Shaping a minibinder against YbeY

YbeY is a bacterial endoribonuclease involved in ribosomal RNA maturation. The site here is an exposed β-strand edge and the largely hydrophobic surface beside it, with charged residues around the rim.

Target sequence: MRTYPARLAQDRRQLYPGAHGHPARSGGIPLANGRPQMTRHTYDGRQLNTTFSLSQTEGIAPLPGNAEAALLNVAAHVAAVQALPAEVRIVFVTDEYMAGLNTNYRAKEGTTDVLSFDLGSTPGQPSSGEIYISLPQAERQALALTVPVFEEVARLLTHGLLHLAGWIHDTRDQLLAMESETERFLNDTELNIPL

Starting binder, 82 residues: MPKKKRARFKLLFEFELSNGETYYVTAYASSPYGYDYDDEDYDDEDDEDEETRLQRLMRAIALALQRLKERLDRRLRRRRRR

Here is the predicted structure of the unmutated complex.
């Protein structure tokens, strides 16, 4: 697993119009996709100041490419609206990873679904944040809610990103506002994607 | 509908890196569903396990912070090798 250095190298990918349905064609029109470890994204015609990486620990299969691209598009949407760190790592993990490798207790179910770390910035380094999502926990939550797994994962990701953008929920009104903002981002995204 | 209340934690940590500089990390742990008792219809027989689940959460946070600190220290050593 490798972090990318912060870089603002010109991303030569062209803008993709935000039509419903599916990505632009590749032949001579703006290309939609960077590689999975690409650091630069665009949303709604503009380049973003945040680079994302998406990875998994052992025990988590690589996400299908269309699901990964859609999750990165959710993240790009948040970055277009919210001030996020310059680098954000998104890591999918097992329950065992989330609970710790040293525990001999069988963590029958992880209790933590998402952890977000705002690392701030240090001199000479870009600001950064990290989001850890337990995929097995998200799957259990999606089943309990009778929603697609992708939707629950996207919800957890959006929640983590809003925290990195400085959203807080110390009061009930703040929590409701954060949940409402999360739903706004989800409503703009195709959520019925196999994961 | 399933559980409605979420457990939310905001924790601030202070690291001292190998060059003596101080680094602050804010950790957020949240779940849209949390573990709460607002749902009367579902008695969780593992209510005594909520403290254990919180301890596991804190362990997960500590491990992630330890991995982060090690990564930051490695980056710092590389910069000093110029």
């Amino acid at each position: 697993m490798r972090t990318y250095p912060a870089r603002l190298a010109q991303d030569r990918r062209q803008l993709y119009p935000g039509a419903h349905g599916h990505p632009a064609r590749s032949g001579g029109i703006p290309l939609a996709n960077g590689r999975p470890q690409m650091t630069r994204h665009t949303y709604d015609g503009r380049q973003l100041n945040t680079t994302f990486s998406l990875s998994q620990t052992e025990g988590i299969a690589p996400l299908p490419g269309n699901a990964e691209a859609a999750l990165l598009n959710v993240a790009a949407h948040v970055a277009a609206v919210q001030a996020l760190p310059a680098e954000v790592r998104i890591v999918f993990v097992t329950d065992e990873y989330m609970a710790g490798l040293n525990t001999n207790y069988r963590a029958k179910e992880g209790t933590t679904d998402v952890l977000s770390f705002d690392l701030g910035s240090t001199p000479g380094q870009p600001s950064s944040g990290e989001i850890y999502i337990s995929l097995p926990q998200a799957e259990r939550q999606a089943l309990a809610l009778t929603v697609p797994v992708f939707e629950e994962v996207a919800r957890l990701l959006t929640h983590g990103l809003l925290h990195l953008a400085g959203w807080i929920h110390d009061t009930r009104d703040q929590l409701l506002a954060m949940e409402s903002e999360t739903e706004r981002f989800l409503n703009d995204t195709e959520l019925n994607i196999p994961l | 509908m399933p559980k409605k209340k979420r457990a939310r934690f905001k924790l601030l940590f202070e690291f001292e890196l190998s060059n003596g500089e101080t680094y602050y990390v804010t950790a957020y742990a949240s779940s849209p569903y949390g573990y709460d008792y607002d749902d009367e219809d579902y008695d969780d027989e593992d209510d005594e396990d909520e403290e254990t689940r919180l301890q596991r959460l804190m362990r997960a946070i500590a491990l992630a912070l330890q991995r982060l600190k090690e990564r930051l220290d490695r980056r710092l050593r590389r910069r000093r090798r110029r």

The binder's second strand pairs with that edge, its T26, Y28 and S30 making backbone hydrogen bonds to the target's D118, S116 and V114. Its helix lies alongside, over the target's Y97, M98, F117 and L119. All structures and binding effects here are computed, not measured. Each mutant is made from the running best, and replacements always refer to the binder.

Consider R8H/F15L, both in the first strand, where R8 rests against the target's H169 and F15 makes no lasting contact. Relative to the starting design, predicted affinity is raised, and this becomes the running best. H8 keeps the packing and adds a hydrogen bond to H169, while L15 stays off the interface. The binder also shifts, gaining salt bridges from R6 and R56 to the target's D113 and E109, though Y23 leaves the target's L119. The new polar contacts may explain the gain, but neither replacement can be credited alone.

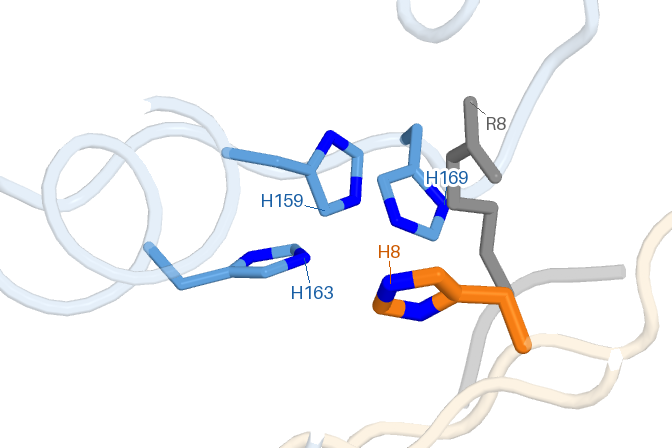
R8H, with the old binder overlaid on the new pose, shows the old side chain in gray, the new in orange, and target residues H159, H163 and H169 in blue. In every panel, a dashed line is a polar contact in that particular model; some don't hold up in repeat predictions, and the text doesn't count them.

A27F/E48N changes a strand alanine lying against the target's F117 and a helix glutamate with no steady partner on the target. Judged against the running best, it confers greatly diminished predicted binding. The binder can no longer be placed reliably; my guess is that a ring at position 27 crowds F117.

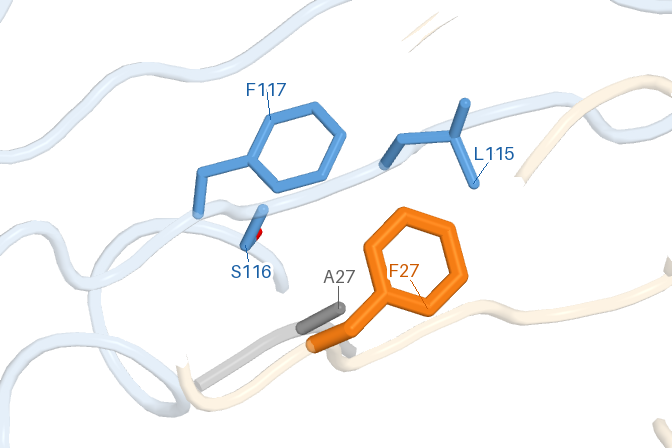
A27F beside target residues L115, S116 and F117.

R79T replaces an arginine near the helix end that only grazes the target's Q125. Modelled binding holds steady, and the replacement is not kept. Threonine makes no lasting contact, so that glancing touch probably contributes little.

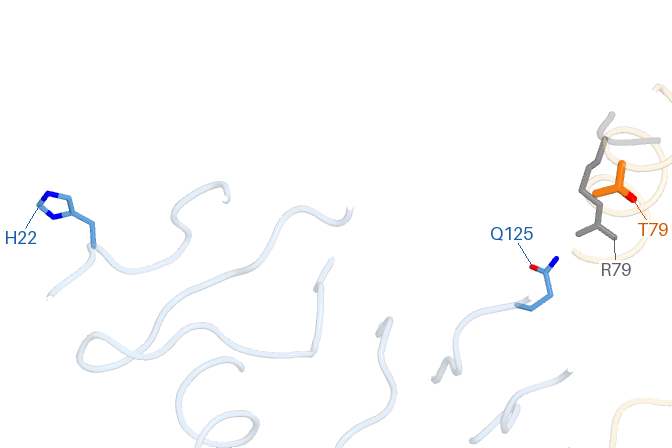
R79T with target residues H22 and Q125.

A64T alters a helix alanine facing the target's F117. Predicted affinity goes up sharply, and T64 is carried forward. In a shifted pose, threonine retains F117 and also reaches the target's Y132. The slightly larger, β-branched side chain probably fills space that alanine leaves beside these rings.

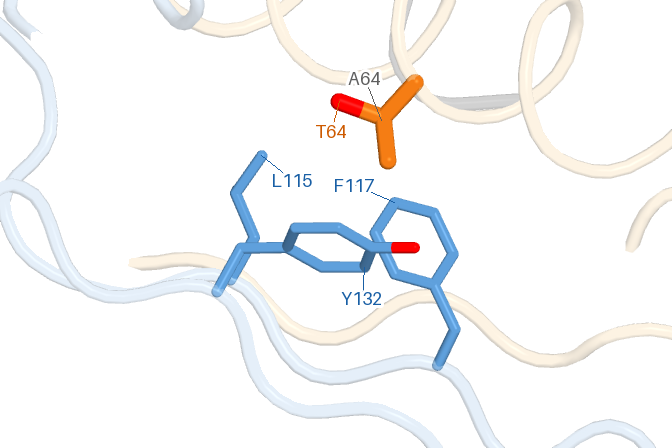
A64T among target residues L115, F117 and Y132.

Y24W enlarges a strand residue that brushes the target's D118, L119 and G120. Computed binding is weaker, so Y24 stays. Tryptophan skims only D118 and the binder moves, but such faint contacts do not really explain the loss.

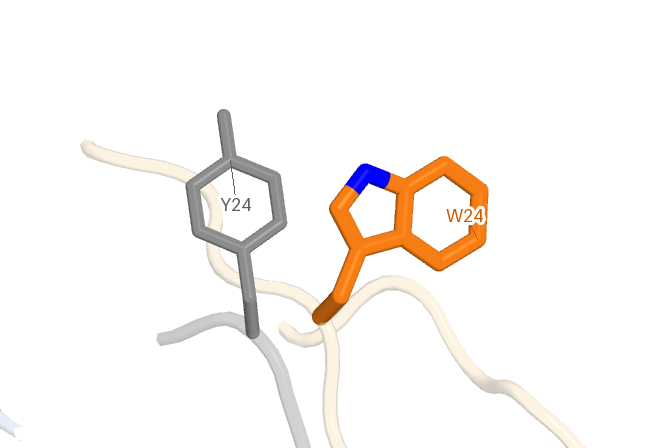
Y24W, with no target residue near enough to draw.

Y23F/A27S changes strand residues that touch the target's T122 and F117, respectively. Expected affinity is much diminished versus the running best. Yet F23 keeps T122 and adds the target's L119, and S27 still meets F117. Burying a serine hydroxyl against that ring may be costly, though the loss of the tyrosine hydroxyl could matter too.

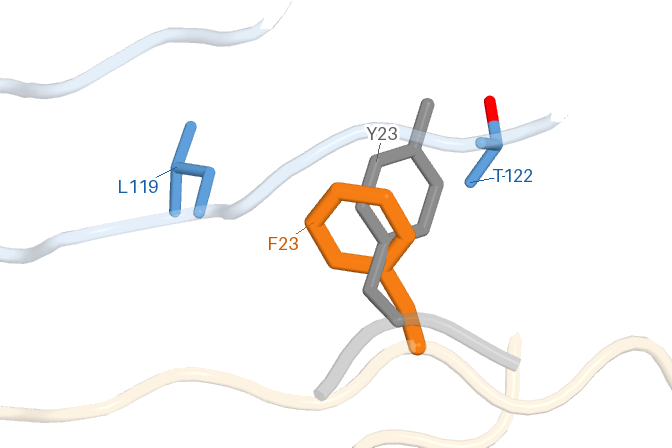
Y23F beside target residues L119 and T122.

Consider R71F, at a helix arginine that forms a salt bridge with the target's E130 while lying against the like-charged target residue R89. Predicted affinity is greatly lowered. Phenylalanine still contacts R89 but cannot pair with E130, suggesting that the salt bridge outweighs any repulsion between the arginines.

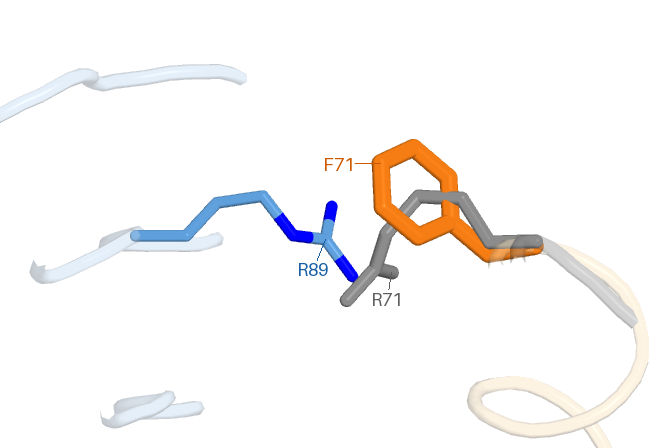
R71F near the target's R89, with the old binder overlaid on the new pose.

L68F/R71Q replaces that same arginine along with a helix leucine resting on the target's L119. The pair confers far weaker modelled binding. F68 still meets L119, but Q71 has no steady partner, and the binder's R67 loses its hydrogen bond to the backbone of the target's Y97. The missing salt bridge is again a plausible cause, though the bulk of F68 may contribute.

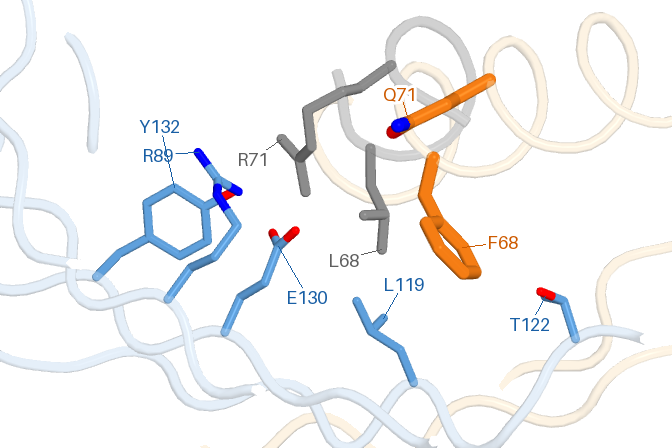
L68F/R71Q with target residues R89, L119, T122, E130 and Y132.

In Y24F/L65R, the old tyrosine lightly touches the target's strand and the leucine sits against the target's F117. Predicted binding drops steeply, and no dependable pose emerges. I suspect the charge introduced beside F117, but this mutant does not isolate it.

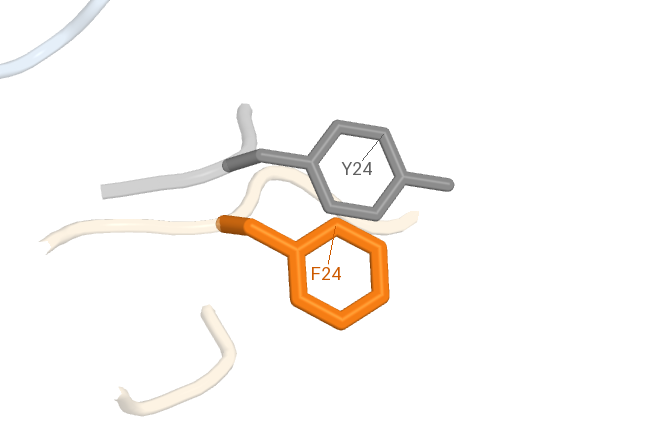
Y24F, with no target residue within drawing distance.

I61L/R71I changes another helix contact with the target's F117, together with the arginine that pairs with the target's E130. Predicted affinity goes far down. L61 loses steady contact, and the binder's L57 and L65 come away from the target's T112 and F117. I71 reaches the target's F117, L119 and E130, but that packing apparently cannot make up for a loosened helix and a lost salt bridge.

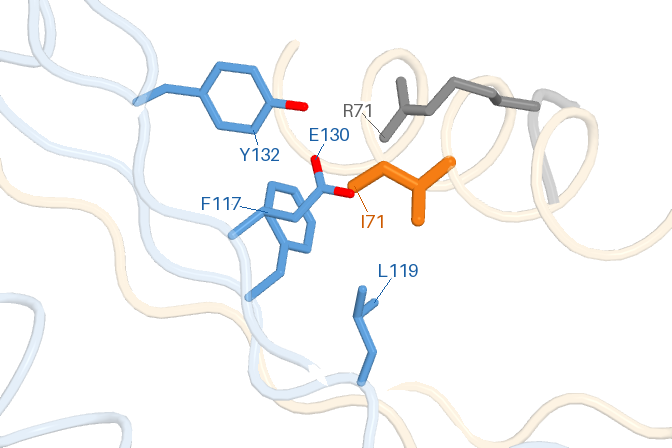
R71I among target residues F117, L119, E130 and Y132, with the old binder overlaid on the new pose.

L68I swaps the leucine on the target's L119 for its isomer. Computed binding is stronger, making this the running best. I68 keeps L119 and adds the target's F117, E130 and Y132, although the binder's H8 loses its hydrogen bond to the target's H169. Branching closer to the backbone seems to fit this patch better at the same volume.

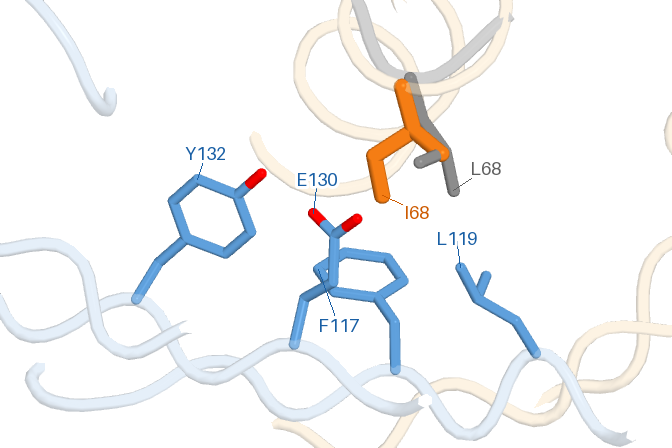
L68I among target residues F117, L119, E130 and Y132.

Y28T/T64D alters both strand and helix: Y28 pairs with the target's S116 and leans on its H163, while T64 touches its F117 and Y132. Expected affinity is severely diminished, and the complex has no reliable arrangement. Either losing the tyrosine's packing or burying a carboxylate against aromatic rings could be responsible.

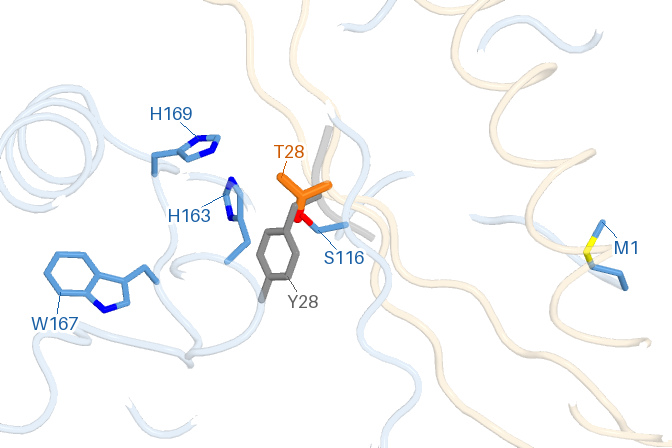
Y28T with target residues including S116, H163, W167 and H169.

Consider R67M, at a helix arginine that lies against the target's Y97 and hydrogen-bonds to its backbone. Predicted affinity is neither clearly raised nor lowered, and R67 stays. Methionine keeps the packing without the hydrogen bond, which is either dispensable or offset by contacts gained as the binder shifts.

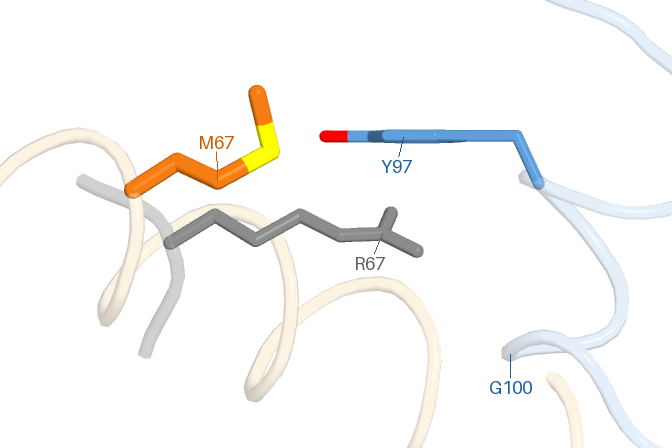
R67M beside target residues Y97 and G100.

R67W puts a large ring at the same contact with the target's Y97. It confers essentially no change in modelled binding and is not kept. Tryptophan spreads across the target's L31, V91, Y97 and Y132, so a wider footprint alone need not improve a design.

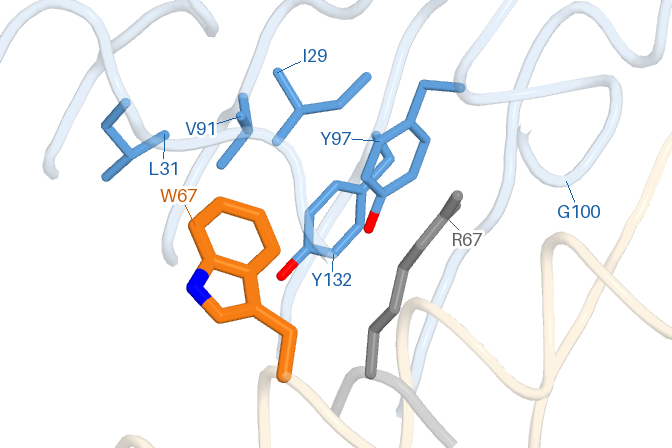
R67W among target residues including L31, V91, Y97 and Y132.

L12K/E21T replaces a first-strand leucine with no lasting target contact and a second-strand glutamate that hydrogen-bonds to the target's T122. Predicted binding rises, and both replacements are carried forward. K12 finds no steady partner and T21 merely grazes T122, so local contacts do not explain it. The benefit may come from the shifted helix, where R53 now hydrogen-bonds to the backbone of the target's E109, and R56 and I61 meet the target's A99 and L115. The binder's R67 meanwhile loses its hydrogen bond.

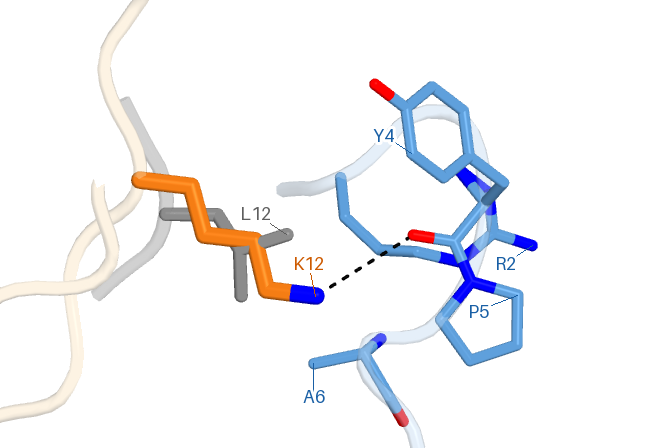
L12K with target residues R2, Y4, P5 and A6.

S31G/R67E changes a serine brushing the target's T112 and D113, and the arginine on the target's Y97. Predicted affinity stays about the same, and the running best stands. E67 hydrogen-bonds to Y97, while the binder's R53 loses its bond to the target's E109. Position 67 appears tolerant even of charge reversal, at least alongside G31.

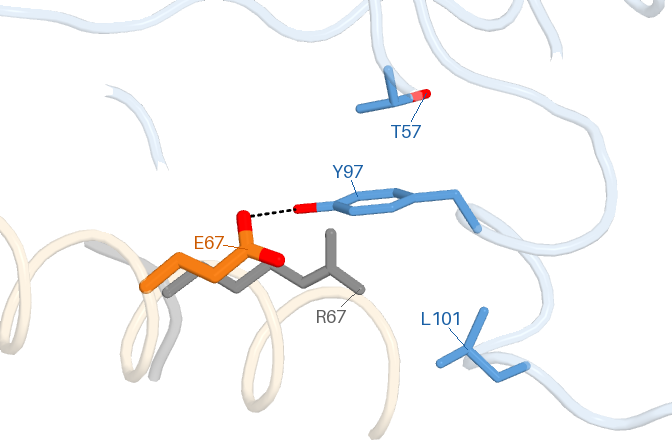
R67E beside target residues T57, Y97 and L101.

K10R replaces a first-strand lysine that just reaches the target's I168. Computed binding is much the same, so K10 stays. Arginine settles against I168 and forms a salt bridge with the target's D170, but the binder's R53 again loses its hydrogen bond. These changes may cancel, or the new ion pair may be worth little in water.

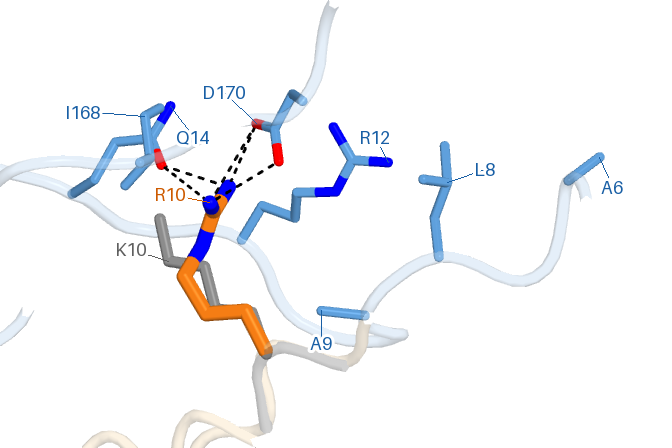
K10R with target residues including I168 and D170.

The best design overall carries R8H/L12K/F15L/E21T/A64T/L68I and is predicted to bind far better than the start, with a confidently modelled interface.

Final sequence: MPKKKRAHFKLKFELELSNGTTYYVTAYASSPYGYDYDDEDYDDEDDEDEETRLQRLMRAIALTLQRIKERLDRRLRRRRRR

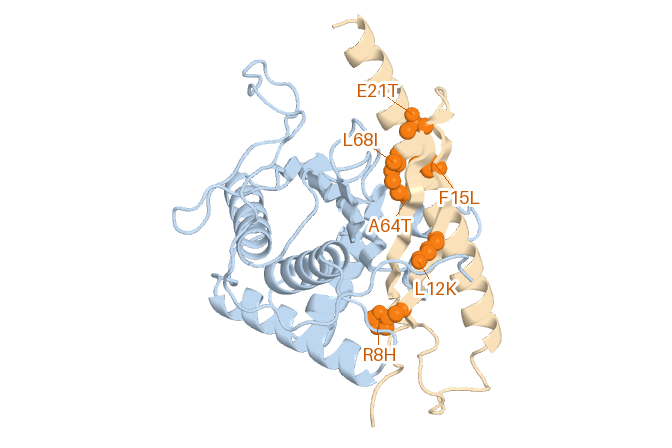
The final complex, with the target pale blue, the binder pale orange and side chains that differ from the start as orange spheres.

The predictions favor a binder that pairs its strand with the target's D113 to D118 through positions 26, 28 and 30, and covers the target's F117 and L119 with snug, mostly nonpolar side chains: V25, A27, I61, T64, L65 and I68. The clearest gains come from β-branched residues, threonine at 64 and isoleucine at 68; in the final complex T64 also hydrogen-bonds to the target's Y97. Arginine is favored at 71, opposite the target's E130, since every mutant lacking it fares far worse.

Tryptophan at binder position 24 is disfavored. So, on the less certain evidence of paired replacements, are bulk or polarity at 27 and charge at 64 or 65, all facing the target's F117. Binder positions 10, 67 and 79 accept the replacements tried without predicted benefit.